Designing an antibody Fv against L-dopachrome isomerase

Target, L-dopachrome isomerase from Protostomia: MPTFVVNTNLPKDKIPPDFLQQTSAFLAKQLEKPEFYVVVRVNPDQMMITAGTNEPCAIVELHNITDGAKNKENAEAITNFIESTLAIPKSRFYVIFTNLRREDIAFQGKTFA

Starting Fv, with heavy (HC) and light (LC) chains each numbered sequentially: VH: DVQLKQSGPGLVQPSQSLSITCTVSGFSLTSNYMHWVRQSPGKGLEWLGVIRASGSEFYNAAFISRLTISKDNSKSQVFFKMNSLQANDTGIYYCGRQANDSLKIYWGQGTSVTVSS VL: DIQMTQTTSSLSASLGDRVTISCRASQDVLKFVNWYQQKPDGTVKLLIYYADDLDSGVPSRFSGSGSGTDYSLTISNLEQEDIATYFCQQIDSYPLTFGGGTKLEIK

Structure prediction before any mutation:
């Protein structure tokens, strides 16, 4: 159920061609989840500003059913991954965690409640 | 016509390696995950690892130091190799198929493995 | 690692009976549970996936239920061919793990 979204002002041609595959495999390993449950979306070419400048930046989101206990550990791993794969400095993006309740997400027409 | 055919049973001496080939038909290894599971008298069913459609692997931590899973997509073959076998590795070894868009796992017929001196 | 526990290791029942086999997970597995039938010759068949969905070709006398940590497999109108060992498996998190099995015998 992990859903991962990257919004960035990077042009599409600056996104590595295998970024989706790399990110899906990374998250499956980091979260200890079968890759079957992982969804990754990247939105390049976004109109964005951070710290008053249009230099490369991002908003990174992880939505998952969790109590948030591992968010600190996952924040370090995700931040390093984004910086190394997209070449966006750590100071120019946030990682937002959404700790979903079972009733907030559905699969095959059913919530997890 | 989906089939998973495993290599035949083997007798393995202690500290030797076990190799099993799972030959598949009716589906593509580029759109399917392939699991390995064993059953032993003392431990029951144990999941050993998976090779994903992409070719990346994930291993059970208890076996990672001596287990290698690989595949050849063009030959429709998945390869299982486990080193340093001991008597407690005796059991039945299964390959299992899972399509990328499915929660279902289907098993091969099993390969009986005996480790004896 | 998520432990899957089948507290009943063997069951005896009569033909035509309804039996229920229980499986408990050490943490919530979000209905990501499969059930398997292992015949005496070692062949393994998928019966139920996603806790309560019946695999194609499996007789309708098999059903699954549960959520959270508690799951069960029910066999109605027990038949001779149902002599087997039944395993639950969680598929929520790696490593994937199995229950210890429940051996069903017809008396």
């Amino acid at each position: 159920m992990p859903t991962f979204v990257v919004n960035t002002n990077l042009p599409k041609d600056k996104i590595p061609p295998d970024f989706l595959q790399q990110t899906s495999a990374f998250l499956a390993k980091q979260l200890e989840k079968p890759e079957f449950y992982v969804v990754v979306r990247v939105n390049p070419d976004q109109m964005m500003i951070t710290a008053g400048t249009n230099e490369p930046c991002a908003i990174v989101e992880l939505h998952n059913i969790t109590d948030g206990a591992k968010n600190k550990e996952n924040a370090e791993a995700i931040t390093n991954f984004i910086e190394s794969t997209l070449a966006i400095p750590k100071s120019r993006f946030y990682v937002i965690f959404t700790n979903l309740r079972r009733e907030d997400i559905a699969f095959q027409g059913k919530t997890f409640a | 016509d989906v089939q998973l055919k495993q290599s035949g049973p083997g007798l393995v001496q202690p500290s030797q390696s076990l190799s099993i080939t799972c030959t598949v038909s009716g589906f593509s290894l580029t759109s399917n995950y392939m699991h390995w599971v064993r059953q032993s008298p003392g431990k029951g069913l144990e999941w050993l690892g998976v090779i994903r459609a992409s070719g990346s692997e994930f291993y059970n931590a208890a076996f990672i130091s001596r287990l290698t899973i690989s595949k050849d997509n063009s030959k429709s073959q998945v390869f299982f190799k486990m080193n340093s076998l001991q008597a407690n590795d005796t059991g039945i070894y299964y390959c299992g198929r899972q399509a990328n868009d499915s929660l279902k796992i289907y098993w091969g017929q099993g390969t009986s493995v005996t480790v004896s001196s | 690692d998520i432990q899957m526990t089948q507290t009943t290791s063997s069951l005896s029942a009569s033909l035509g009976d309804r039996v229920t086999i229980s499986c408990r997970a050490s943490q919530d597995v979000l209905k990501f549970v499969n059930w398997y039938q292992q015949k005496p010759d070692g062949t393994v068949k998928l019966l139920i996936y996603y806790a309560d969905d019946l695999d194609s070709g499996v007789p309708s006398r098999f059903s699954g239920s549960g959520s959270g940590t508690d799951y069960s497999l029910t066999i109605s109108n027990l038949e001779q061919e149902d002599i087997a060992t039944y395993f639950c498996q969680q598929i929520d998190s790696y490593p994937l793990t199995f229950g210890g099995g429940t051996k069903l015998e017809i008396k």

All structures and binding effects here are computed, not measured.

1. Consider HC R52K with LC K31Q. In CDR-H2, R52 forms a salt bridge with target E35, while K31 in CDR-L1 sits near the like-charged target K110. Predicted affinity is about level with the parent's. K52 keeps the bridge and Q31 only grazes target T111, so relieving that repulsion seems to buy little. Neither swap is kept.

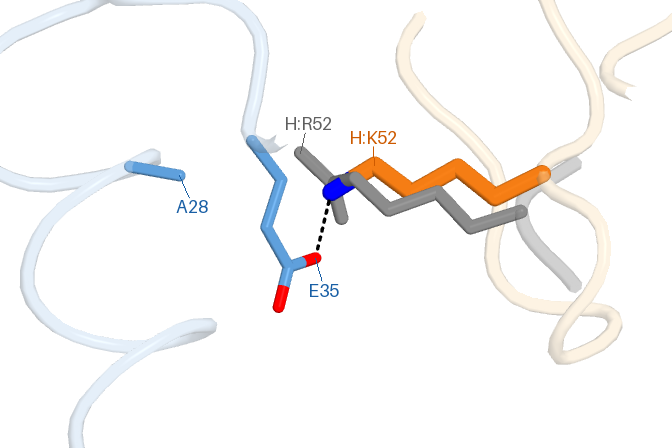
HC R52K near target A28 and E35, with the old side chain gray, the new one orange and target residues blue. Throughout, dashed lines are the polar contacts of just the one model drawn; the discussion ignores those that don't recur across predictions.

2. Next is LC L30I/L96F. L30 rests against target I65, R102 and F112, and L96 in CDR-L3 skims target P34. Predicted binding after these swaps is essentially the same. I30 adds target M1 and F96 sits against P34, but LC D92 and Y94 lose hydrogen bonds to target K33 and E32. Gains and losses may cancel, and the parent stays.

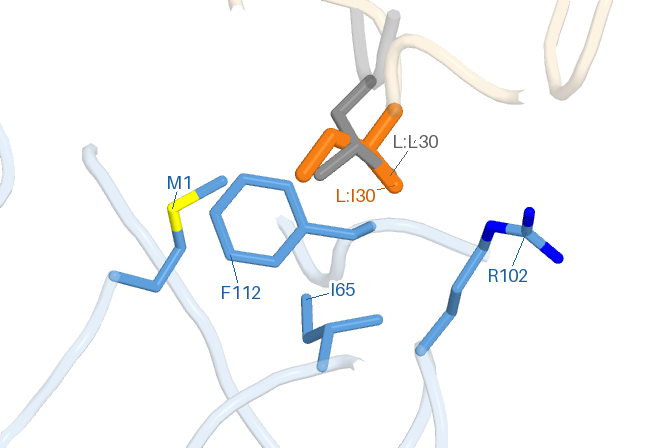
LC L30I beside target M1, I65, R102 and F112.

3. Take HC D101N with LC Y94S. D101 in CDR-H3 brushes target F36. Y94 lies against target K33 and P34, its backbone bonded to that of target E32. If these swaps go ahead, the parent is predicted to remain the better binder. The candidate has no reliable pose. Losing the tyrosine ring is a plausible cause, but D101N could also contribute.

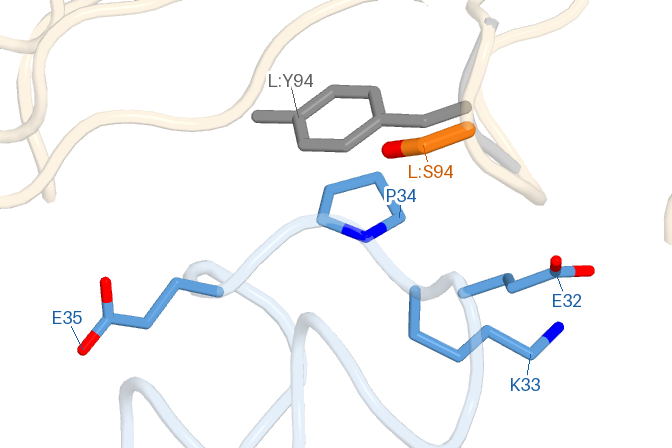
LC Y94S with target E32, K33, P34 and E35.

4. Consider HC D101Y with LC L30A, changing the residue that brushes target F36 and the leucine against target I65, R102 and F112. Predicted affinity drops, again without a trustworthy pose. Alanine may leave that patch underfilled, or tyrosine may crowd CDR-H3. The parent stands.

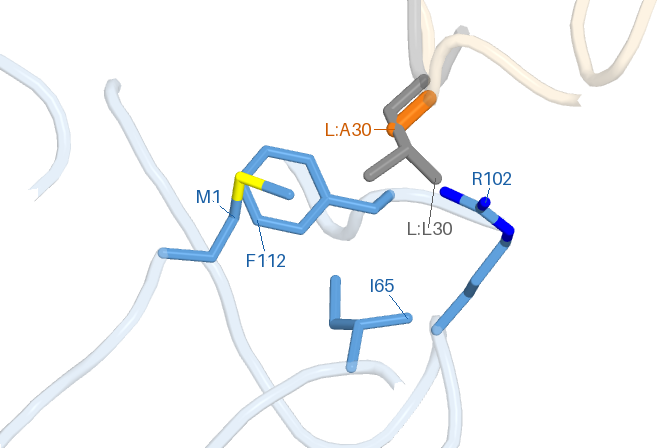
LC L30A beside target M1, I65, R102 and F112.

5. LC D28T/F32R changes CDR-L1, where D28 forms a salt bridge with target R102 and F32 nestles among target M1, Y37, F107 and F112. Binding is predicted to be weaker, so both swaps are dropped. The pose is uncertain, but removing an ion pair and putting a charge into a hydrophobic patch could each be costly.

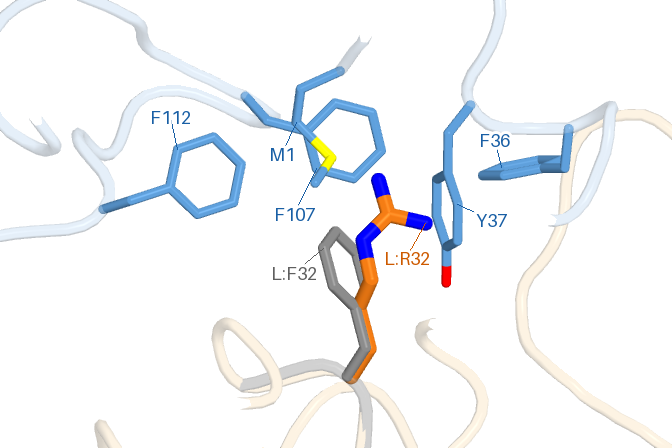
LC F32R laid onto the parent's pose, with target M1, F36, Y37, F107 and F112.

6. HC R52E alone reverses the charge of the arginine paired with target E35. With this swap, the parent is predicted to be outperformed by a wide margin. E52 hydrogen-bonds to the backbone of E35 despite the nearby like charge. HC S54 and S56 also gain hydrogen bonds to E35, and HC Y33 meets target F36. Since lysine kept the bridge without apparent benefit, my inference is that a shorter side chain lets the loop settle into a network worth more than the ion pair. This becomes the parent.

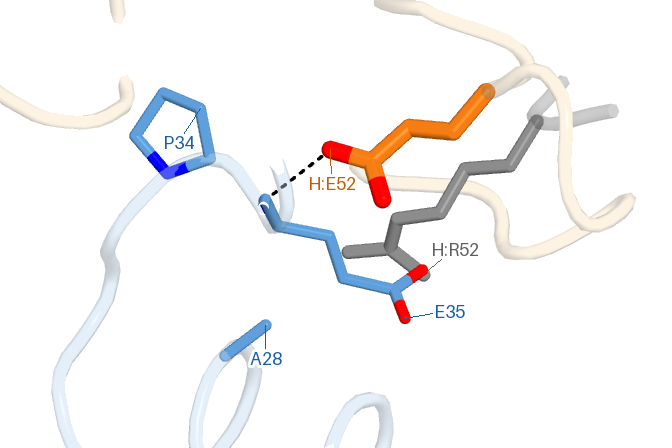
HC R52E with target A28, P34 and E35.

7. Consider HC F58W with LC L30N. F58 in CDR-H2 leans on target A28 and K29, in a helix, and L30 still touches target I65, R102 and F112. Predicted affinity rises. W58 extends to target E32, N30 hydrogen-bonds to R102 while staying against F112, and LC K31 reaches F112 and the backbone of target A113. The broader ring and new polar contacts may outweigh the hydrogen bonds lost by HC S56 and LC Y94. Both swaps carry forward, and neither can take sole credit.

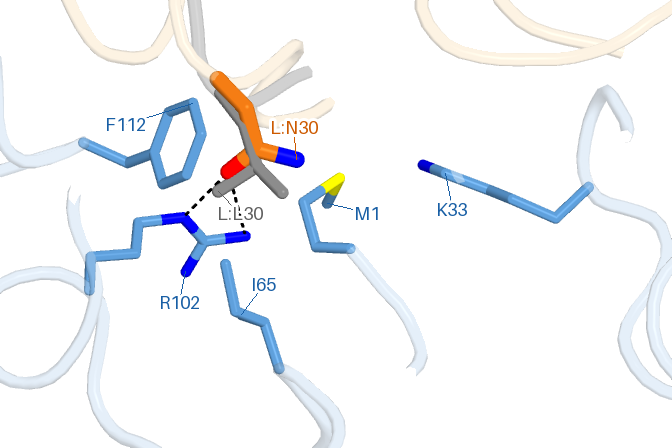
LC L30N with target M1, K33, I65, R102 and F112.

8. Now comes HC Y33F with LC F32V. Y33 in CDR-H1 lies against target F36 and hydrogen-bonds to its backbone, while F32 contacts target M1, Y37 and F112. Predicted binding after the swaps is stronger. F33 keeps the ring contact, V32 only skims its neighbors, and LC Y50 gains a hydrogen bond to the backbone of target K110. The swapped residues themselves lose contact, so perhaps trimming them lets Y50 seat better. Both join the parent.

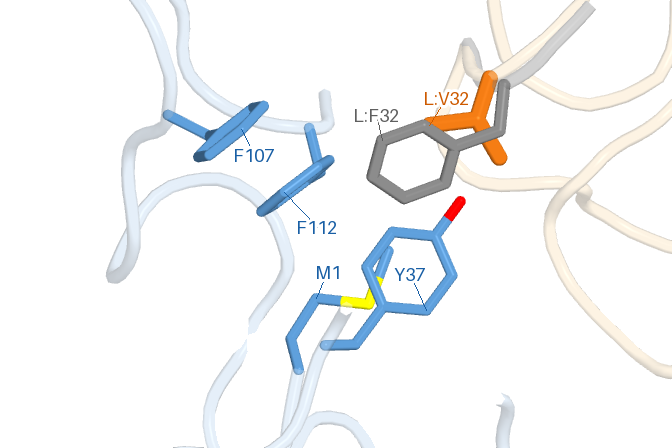
LC F32V among target M1, Y37, F107 and F112.

9. In LC N30S/S93D, the outgoing N30 touches target M1 and F112 and hydrogen-bonds to target R102, while S93 in CDR-L3 grazes target K33 and P34. If this goes ahead, the parent is expected to be roughly matched. S30 preserves the R102 bond and D93 forms a salt bridge with K33. That bridge may add little because LC D92 already pairs with this lysine. The parent is retained.

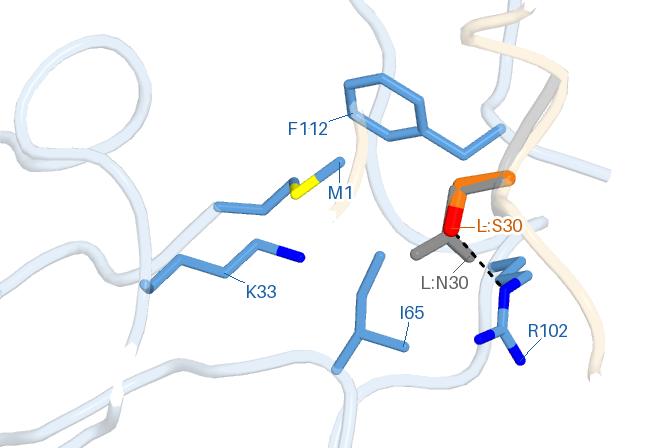
LC N30S with target M1, K33, I65, R102 and F112.

10. Consider LC S93G, which removes the side chain grazing target K33 and P34. Predicted affinity is neither clearly raised nor lowered. G93 keeps just a faint contact with P34, suggesting that the serine contributes little. The swap is not kept.

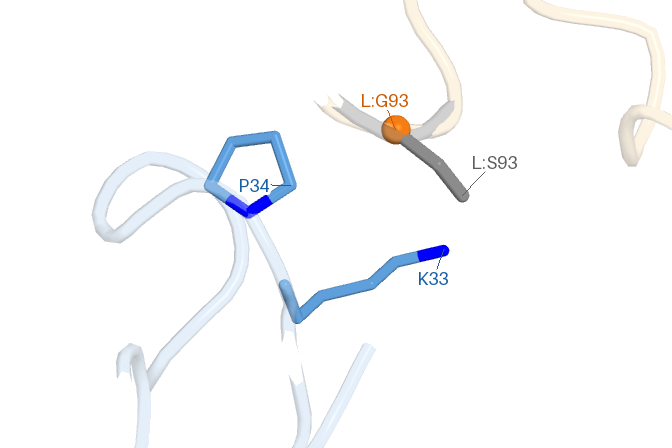
LC S93G near target K33 and P34.

11. LC N30I/V32F replaces the asparagine bonded to target R102 and the valine skimming target M1, Y37 and F112. Predicted binding is much weaker. Both new side chains make nonpolar contacts, but the R102 hydrogen bond goes, and LC Y50 loses contact with target Q108 and a backbone hydrogen bond to target K110. Earlier designs accommodated these residues, so the added bulk probably conflicts with this parent's particular fit. Both are discarded.

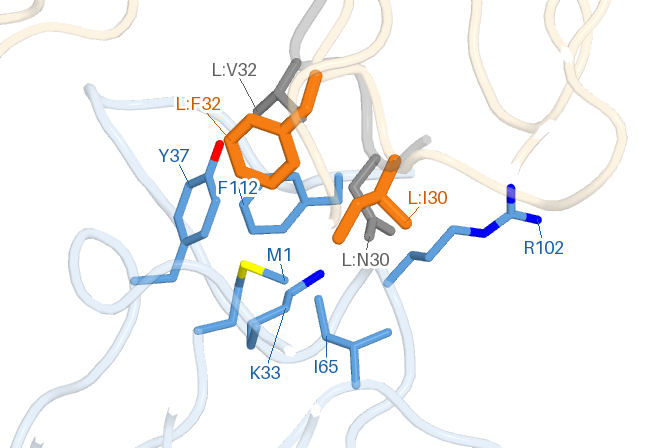
LC N30I/V32F with target M1, K33, Y37, I65, R102 and F112.

12. Take HC F33I with LC Y50L. F33 rests on target F36. Y50 in CDR-L2 lies along target F107, Q108, K110 and F112, hydrogen-bonding to the backbone of F107 and K110. With these swaps, the parent is predicted to be by far the better binder. I33 hardly reaches F36, and L50 merely brushes Q108 and K110. Aliphatic side chains probably cannot replace the rings' broad faces or the tyrosine hydroxyl, though the blame cannot be divided.

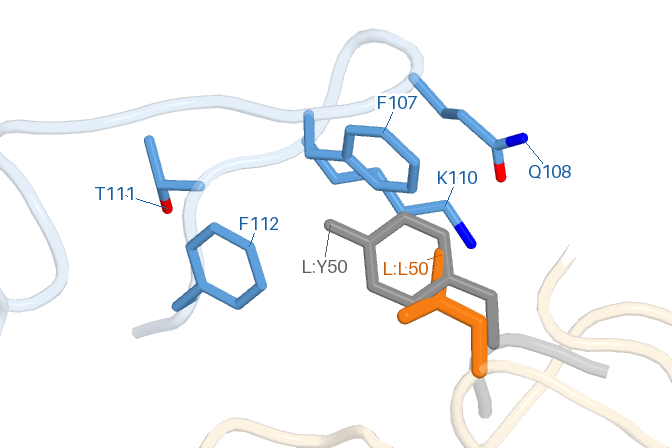
LC Y50L with target F107, Q108, K110, T111 and F112.

13. Consider HC F33L/W58D, replacing the rings against target F36 and against target A28, K29 and E32. Predicted affinity falls sharply. L33 holds no lasting contact, D58 trades broad packing for a salt bridge with K29, and HC E52 and LC K31 lose their bonds to the target backbone. An exposed ion pair is likely poor compensation, and the parent stays.

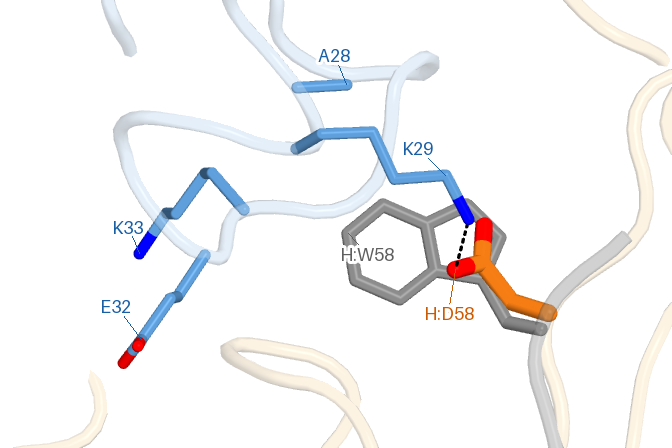
HC W58D with target A28, K29, E32 and K33.

14. LC Y94R alone changes the tyrosine resting on target P34. Predicted binding after this swap is far weaker. R94 still touches P34, but HC E52 and S54 lose their hydrogen bonds to target E35, and HC E57 loses its bond to target K29. The tyrosine therefore seems to help hold the other chain's CDR-H2 in place, and it is retained.

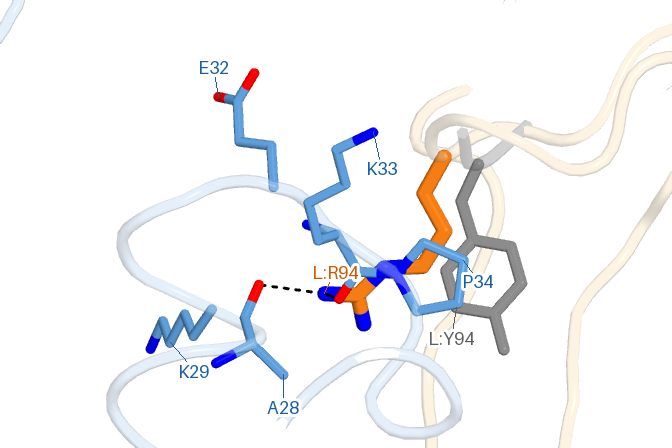
LC Y94R with target A28, K29, E32, K33 and P34.

15. Take HC N100M with LC Y94L. N100 in CDR-H3 lightly touches target F36, and Y94 rests on target P34. If these go ahead, the parent is predicted to bind far better than the candidate. M100 finds no stable partner. L94 contacts target E32, K33 and P34 and bonds backbone to backbone with E32, yet the same CDR-H2 hydrogen bonds disappear as with arginine. That again points to Y94, although N100M may contribute.

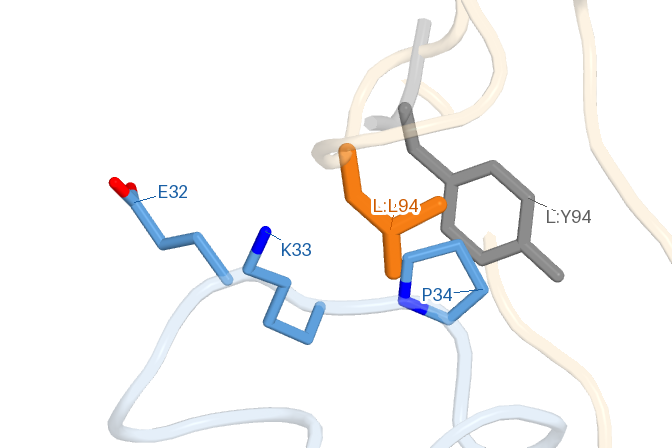
LC Y94L with target E32, K33 and P34.

The best design is candidate 8, carrying HC Y33F/R52E/F58W and LC L30N/F32V. It has a confidently modelled interface and is predicted to bind far better than the start.

Final Fv: VH: DVQLKQSGPGLVQPSQSLSITCTVSGFSLTSNFMHWVRQSPGKGLEWLGVIEASGSEWYNAAFISRLTISKDNSKSQVFFKMNSLQANDTGIYYCGRQANDSLKIYWGQGTSVTVSS VL: DIQMTQTTSSLSASLGDRVTISCRASQDVNKVVNWYQQKPDGTVKLLIYYADDLDSGVPSRFSGSGSGTDYSLTISNLEQEDIATYFCQQIDSYPLTFGGGTKLEIK

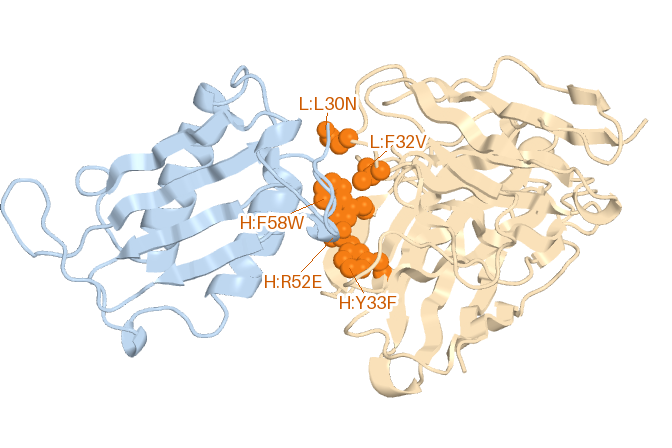
The final complex, target pale blue and binder pale orange, with side chains changed from the start shown as orange spheres.

For this target, the predictions favor hydrogen bonds to target E35 from HC E52 and S54 over a salt bridge from a long, basic residue at HC 52. They also favor aromatic side chains at HC 33 against target F36, HC 58 against target A28 and K29, LC 94 against target P34, and LC 50 along the target loop around F107 and K110.

Near target R102 and F112, the preferred combination is a small hydrogen-bonding residue at LC 30 and a compact nonpolar one at LC 32. The best model also keeps HC L103 against target F36 and Y37, with LC D28 paired to target R102, LC D92 to target K33, and LC D52 and D53 to target K110. LC 93 appears tolerant. Avoid restoring bulk at LC 30 and 32 together, trading the key rings for aliphatic or charged side chains, or accepting a new local contact at the expense of the CDR-H2 network.